The target, a phage protein or possibly one domain of it: MKKKFTEDQAREIGEKLGIKWDKFDVDQFRRGMDVELEHGSRDALTNVTEDDPLVTGKIALAHLNEFPDYYDRLEKMEKEAEEFWGIEELKIK

The starting design, a 90-residue minibinder: MRYSPEEAERIARAVREAARRIPQLSEEEVEAMVRAARRGVREINERGLEAVFDSLQREAPPGLSPRLRPLYMVFLFEAQEVVEAERARQ

Structure prediction before any mutation:
Amino acid sequence: MKKKFTEDQAREIGEKLGIKWDKFDVDQFRRGMDVELEHGSRDALTNVTEDDPLVTGKIALAHLNEFPDYYDRLEKMEKEAEEFWGIEELKIK
Amino acid sequence: MRYSPEEAERIARAVREAARRIPQLSEEEVEAMVRAARRGVREINERGLEAVFDSLQREAPPGLSPRLRPLYMVFLFEAQEVVEAERARQ
Repeated sequence: MKKKFTEDQAREIGEKLGIKWDKFDVDQFRRGMDVELEHGSRDALTNVTEDDPLVTGKIALAHLNEFPDYYDRLEKMEKEAEEFWGIEELKIK
Repeated sequence: MRYSPEEAERIARAVREAARRIPQLSEEEVEAMVRAARRGVREINERGLEAVFDSLQREAPPGLSPRLRPLYMVFLFEAQEVVEAERARQ
């Protein structure tokens, strides 16, 4: 369940989606795709990507267009919650 | 308007389900998160996603204990992703 996209895969998808790499780079987009793949593979409420790379990329692009540091903020929020609550949410689901 | 009333309720249901998986949360705390999510969606519709999440990084929403803020932020982010993923498939 911890699949990862390579930089080449992310670049290919991003260019197909029209990304110009002027607001965020390919690695930011790749990280976003990894996050959205993991979220989509969770329980039934969040498993809507079905591991389709193009759908996964569209979601990541939508978030990065909203604010380019989206995944940095998300990572910080998740780390804060895990540290504060001491929970293994990913294992429990 | 970013989220319809139907989408707002889907977000609220997703927040409730996520919160109920955390055994340390009381029933009252779960419902406080759900009420916060309903107000949060209205604020997203009015001010945009970035502005709402900027505010949440600084303080908990009204009616929610500050210690719940980190979980609430994660659950709200995950819940809105359900709606965004459905849009991406259309």

The site was mostly helical. On the target, H39, I59, A62 and H63 lay toward one end, beside a loop carrying T46, V48 and T49. F67, R73 and M77 occupied the middle, and A81, F84 and W85 offered a nonpolar surface at the other end. The binder laid helix 4 along this site, with helix 3 reaching target E66, F67 and R73.

All structures and effects on binding described here were computed, with no experimental measurement. Each candidate carried one or two swaps in the binder and was compared with the incumbent, the best design up to that point.

## Candidate 1: D54Y

D54, on binder helix 3, formed a salt bridge with target R73. Relative to the starting design, D54Y seemed to disfavor complex formation in the prediction. The variant had no reliable pose, so its contacts could not be read. A bulky, neutral ring was presumably a poorer neighbour for the arginine than a small carboxylate.

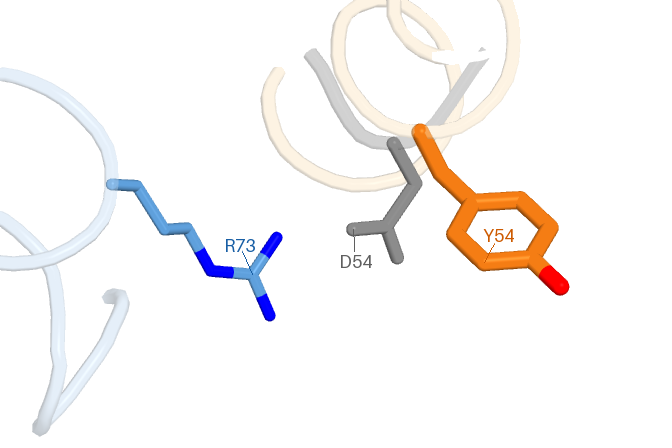
D54Y beside target R73, with the old side chain in gray, the new one in orange and the target residue in blue. Each close-up shows one of several predicted models, with close polar atoms joined by dashes; the description keeps to bonds found in a majority of the models.

## Candidate 2: P70K

P70, early in binder helix 4, rested against target E80 and A81. The P70K variant showed essentially unchanged predicted binding and was not kept. The lysine reached target F84 and paired with E80, but binder R69 lost its own bridge to that glutamate, and the backbone of binder R67 lost a hydrogen bond to target W85. Gains and losses probably cancelled.

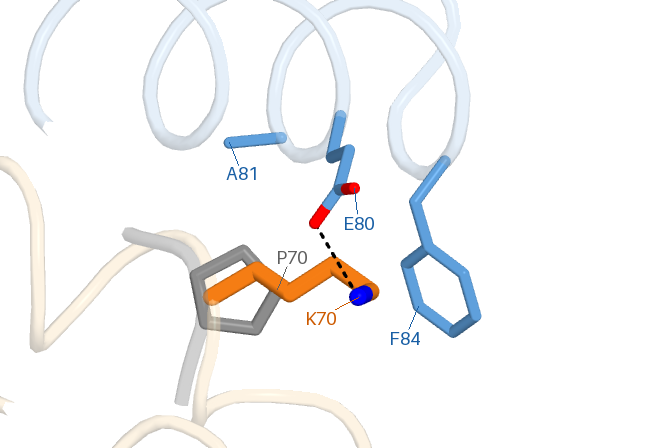
P70K with target E80, A81 and F84.

## Candidate 3: L49V and D54W

On helix 3, binder L49 leaned on target E66 and F67, while D54 paired with target R73. With L49V and D54W, predicted binding went down, and no dependable pose emerged. Valine has less reach than leucine and tryptophan puts bulk in place of a charge, so either could have been responsible.

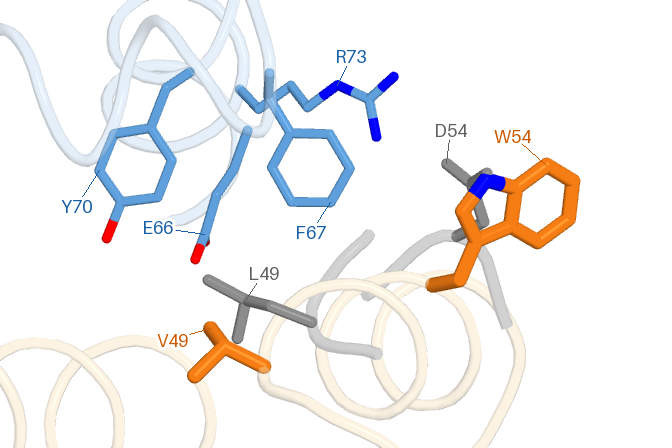
L49V and D54W with target E66, F67, Y70 and R73.

## Candidate 4: F53Y and P70L

Binder F53, on helix 3, had no consistent contact with the target, and P70 touched target E80 and A81. After F53Y and P70L, modelled binding improved, and this candidate became the incumbent.

The tyrosine lay against target R73 and M77, while the leucine kept the proline's partners and added target F84. The extra buried surface may have outweighed losses that included the bridge from binder R69 to target E80, though neither swap was tested alone.

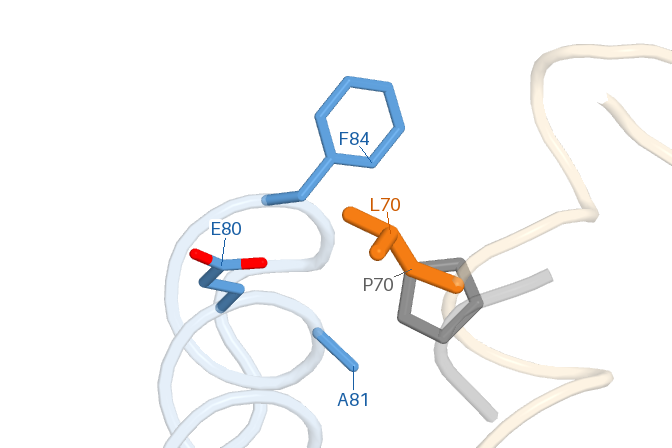
P70L with target E80, A81 and F84.

## Candidate 5: E50G and D54G

Binder E50 and D54 both formed salt bridges from helix 3 to target R73, and E50 also touched target F67. The model suggested that E50G with D54G severely hindered recognition of the target. The binder could not be placed with confidence. Two glycines remove side-chain contacts and tend to loosen a helix, and both effects may have contributed.

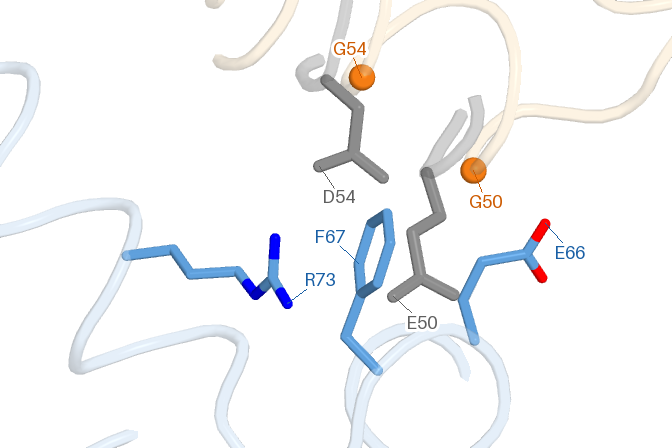
E50G and D54G with target E66, F67 and R73.

## Candidate 6: A14V and Q24I

Binder A14, in helix 1, only grazed target I92, and the loop residue Q24 lay against target W85. With A14V and Q24I, the binder was predicted to rank below the incumbent. Its pose was uncertain, so contacts could not explain the result or say which of the branched, nonpolar side chains was at fault.

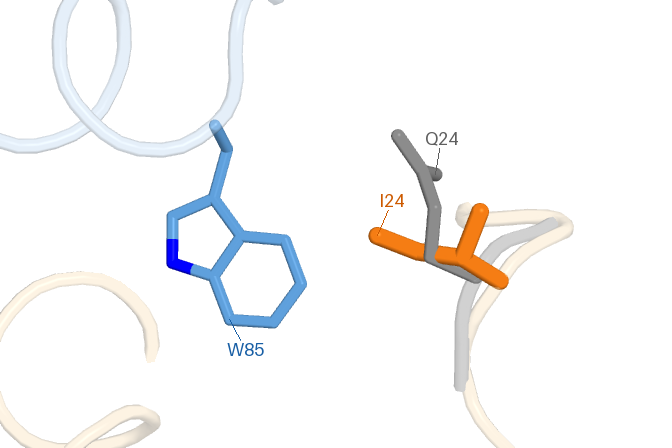
Q24I beside target W85, with the variant laid onto the earlier design's pose.

## Candidate 7: L70Y and A88S

Near opposite ends of binder helix 4, L70 covered target E80, A81 and F84, and A88 met target I59. Relative to the incumbent, L70Y with A88S seemed to strongly disfavor the modelled complex. No trustworthy pose remained. Tyrosine may have been too large for its spot, or serine too polar beside an isoleucine.

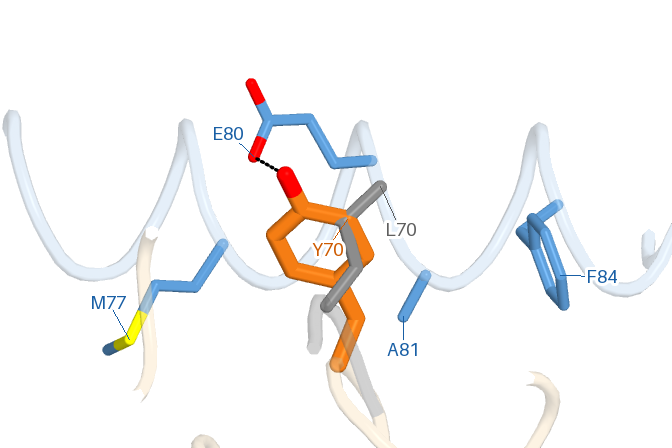
L70Y with target M77, E80, A81 and F84.

## Candidate 8: E50F

Binder E50 lay along target F67 and R73, pairing its charge with the arginine. The E50F variant showed greatly reduced predicted binding. Although a phenylalanine might plausibly have stacked on target F67, the complex had no well-defined arrangement. This position may need a flexible side chain with a polar tip.

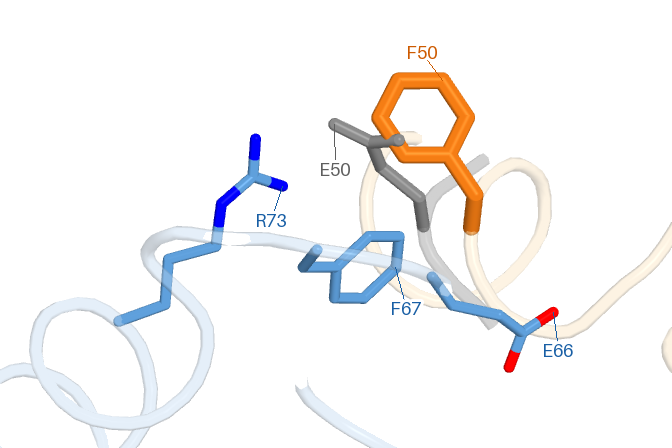
E50F with target E66, F67 and R73.

## Candidate 9: E84L

E84, late in binder helix 4, made only glancing contact with target H63. With E84L, predicted binding went up sharply, and the swap was carried forward.

The leucine settled against target I59, A62 and H63, and binder A88 gained contact with target V55. That largely nonpolar patch probably suited a hydrocarbon much better than a carboxylate, which is costly to take out of water. The gain came despite losing the salt bridges from binder R2 and D54 to target E66 and R73, respectively, suggesting that neither was essential.

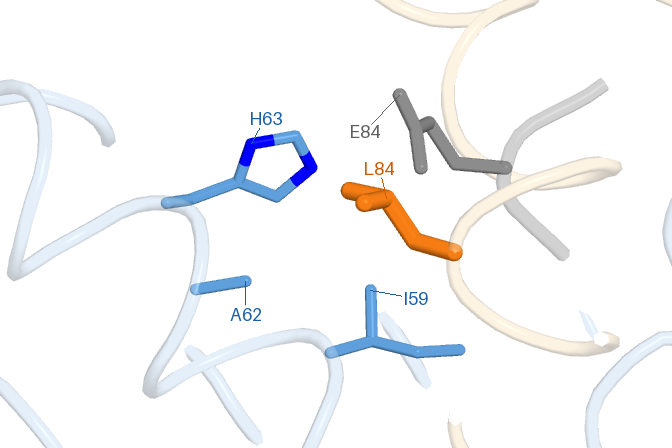
E84L with target I59, A62 and H63.

## Candidate 10: R21L

R21, in binder helix 1, rested on the target's terminal K93. After R21L, computed binding deteriorated. The leucine found no lasting partner, and contacts also disappeared between binder M73 and target M77 and between binder E81 and target E36. Leucine may simply have lacked the arginine's reach.

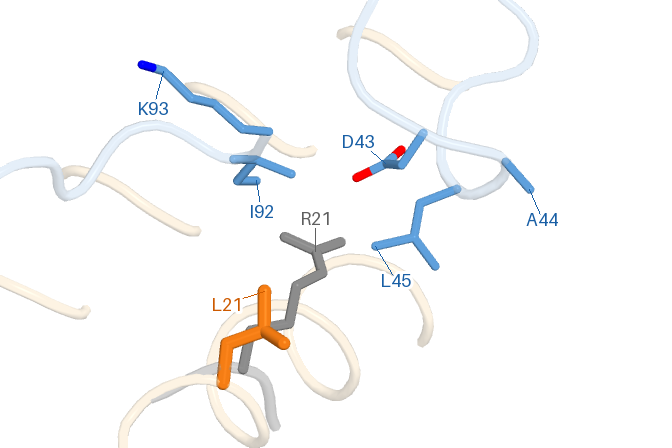
R21L with target D43, A44, L45, I92 and K93.

## Candidate 11: E81Y

Binder E81, on helix 4, hydrogen-bonded to target H39 but sat close to the like charge of target E36. The model suggested that E81Y enhanced recognition of the target, making this the new incumbent.

The ring fitted against target H39, G40, T49 and I59, and the tyrosine made a hydrogen bond to T49. The swap likely relieved charge repulsion while filling more space and still offering a polar group to the target's loop.

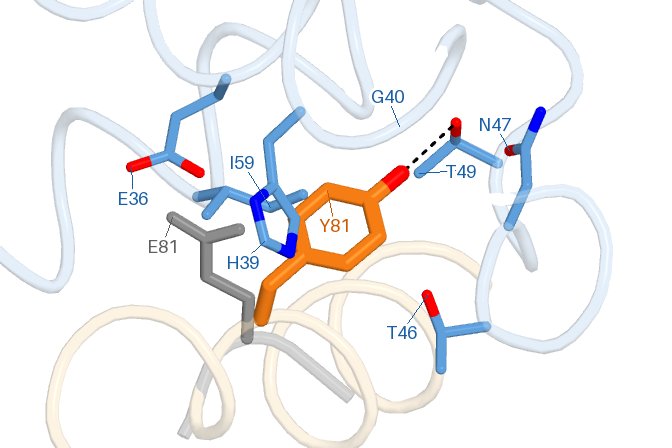
E81Y with target E36, H39, G40, T49, I59 and nearby loop residues.

## Candidate 12: L84S

Binder L84 covered target I59, A62 and H63. With L84S, the binder was expected to rank far below the incumbent. The serine merely brushed H63, and the return of the salt bridges from binder R2 and D54 did not compensate. As with glutamate here, leaving the nonpolar patch uncovered was the likely cost.

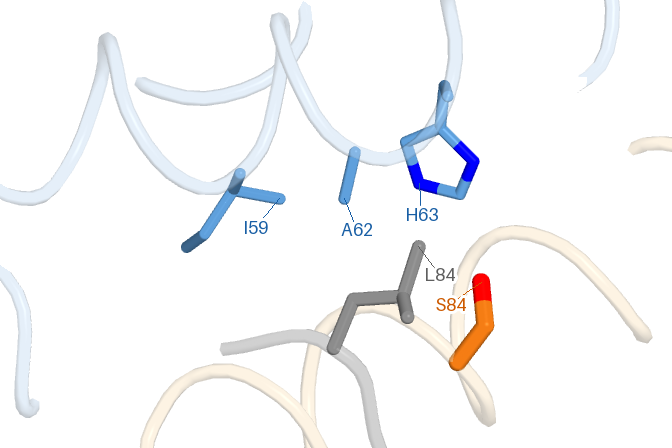
L84S with target I59, A62 and H63.

## Candidate 13: V74W and Y81L

On helix 4, binder V74 sat among target M77, E78 and L90, while Y81 engaged target H39, G40, T49 and I59. Against the incumbent, V74W with Y81L was predicted to disfavor complex formation heavily.

The tryptophan lost target M77. The leucine touched target H39, V48 and I59 but could not supply the hydrogen bond, and binder Q24 and R67 came away from target W85. Crowding at position 74, underfilling at 81, or both may have disturbed the fit.

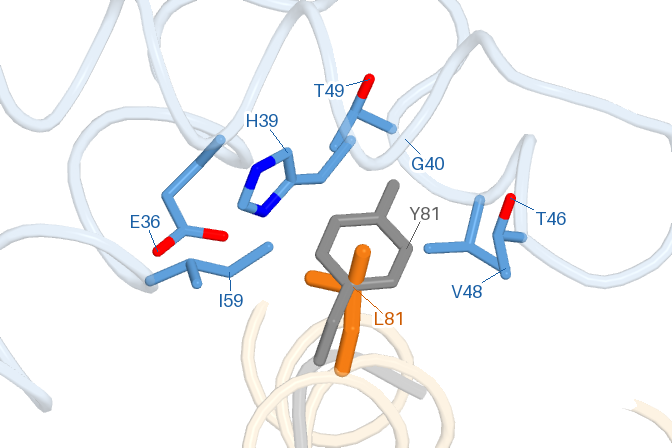
Y81L with target residues including H39, G40, V48, T49 and I59.

## Candidate 14: L84F

Binder L84 still lay on target I59, A62 and H63. The L84F variant showed about the same computed binding, so leucine stayed. Phenylalanine touched the same residues, with some contacts exchanged elsewhere. The patch apparently needed a substantial hydrophobic group without being particular about its shape.

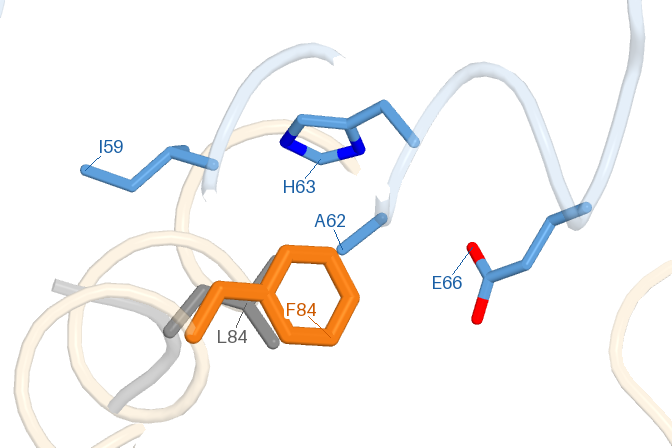
L84F with target I59, A62, H63 and E66.

## Candidate 15: R67E and L68F

At the start of helix 4, binder R67 lay across target F84 and W85, and L68 also touched that tryptophan. With R67E and L68F, predicted binding went down. The glutamate retained only F84, the phenylalanine stayed on W85, and binder L25 lost its contact there. The pair probably loosened the cluster around target W85, though their effects could not be separated.

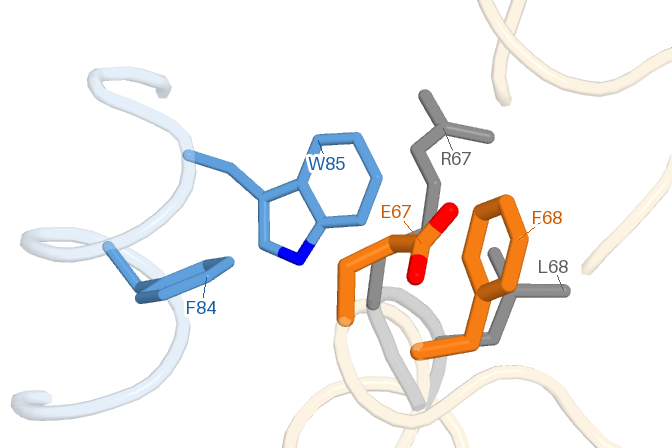
R67E and L68F with target F84 and W85.

## Candidate 16: E50R and L70P

Binder E50 touched target F67 and bridged to R73, while binder L70 met target E80, A81 and F84. After E50R and L70P, modelled binding improved, and both swaps were kept.

The arginine held on to target F67 despite bringing a like charge near R73. Binder Y53 gained contact with target F67 and a hydrogen bond to R73. The restored proline gave up target F84, but binder R69 recovered its bridge to target E80. These neighbouring gains may explain the result, although neither swap could be credited alone. The salt bridge from position 50 was evidently dispensable.

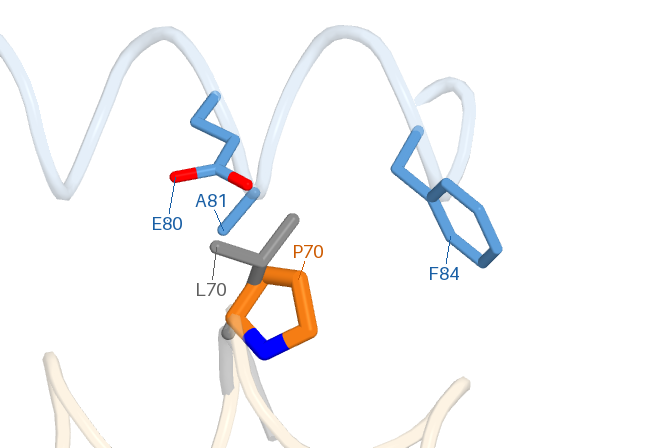
L70P with target E80, A81 and F84.

## Candidate 17: L71Y

L71, on binder helix 4, nestled against target W85 and L90. The model suggested that L71Y hindered recognition of the target. The tyrosine kept both partners, but binder I22 lost target I87, and binder R21 came near the like charge of target R42. Binder Y81 also lost a hydrogen bond it had by then formed to the backbone of target T46. The larger ring may have nudged the whole binder out of position.

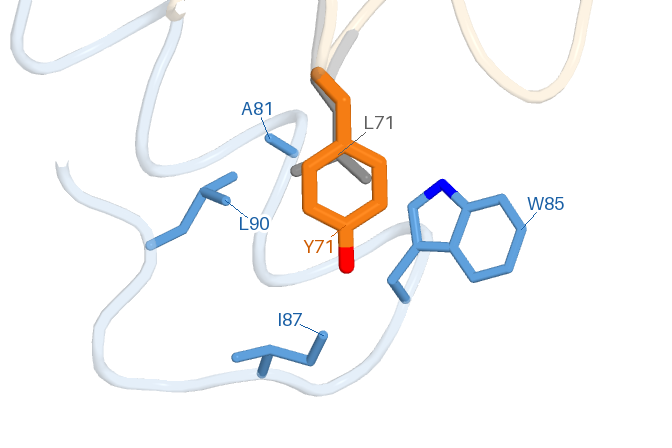
L71Y with target A81, W85, I87 and L90.

## What this target wants from a binder

The best design overall was candidate 16: MRYSPEEAERIARAVREAARRIPQLSEEEVEAMVRAARRGVREINERGLRAVYDSLQREAPPGLSPRLRPLYMVFLFEAQYVVLAERARQ

It differed from the start by E50R, F53Y, E81Y and E84L, ranked far higher in predicted binding, and had a confidently modelled interface.

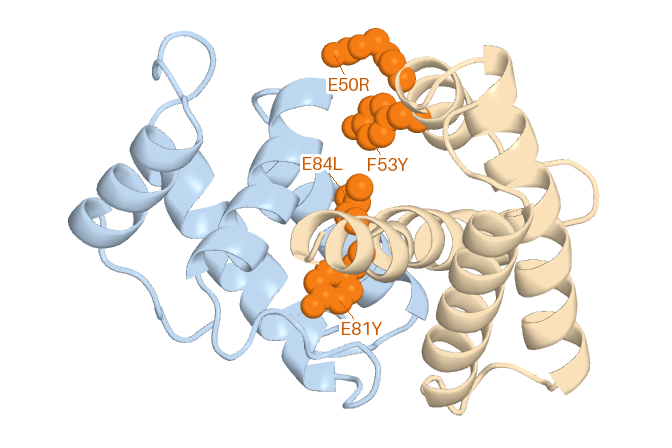
The final complex, with the target in pale blue, the binder in pale orange and side chains that differ from the start as orange spheres.

The predictions favored an interface carried by binder helix 4. The clearest preferences were leucine or phenylalanine at position 84, over target I59, A62 and H63, and tyrosine at 81, between target H39 and the neighbouring loop. The best design also kept compact P70 and V74, with binder Q24, L25, R67, L68 and L71 gathered around target W85.

On helix 3, the predictions favored a long, charged side chain at 50 beside target F67, tyrosine at 53 against target R73 and M77, and the original aspartate at 54. Support for R50 and Y53 came only from paired swaps.

Single swaps argued against serine or glutamate at binder position 84, glutamate at 81, leucine at 21, and aromatic rings at 50, 54 or 71. Paired swaps cautioned, less specifically, against glycines in helix 3 and large rings at 70 or 74. Overall, the predictions favored covering the target's nonpolar patches with side chains of fitting size over preserving every salt bridge.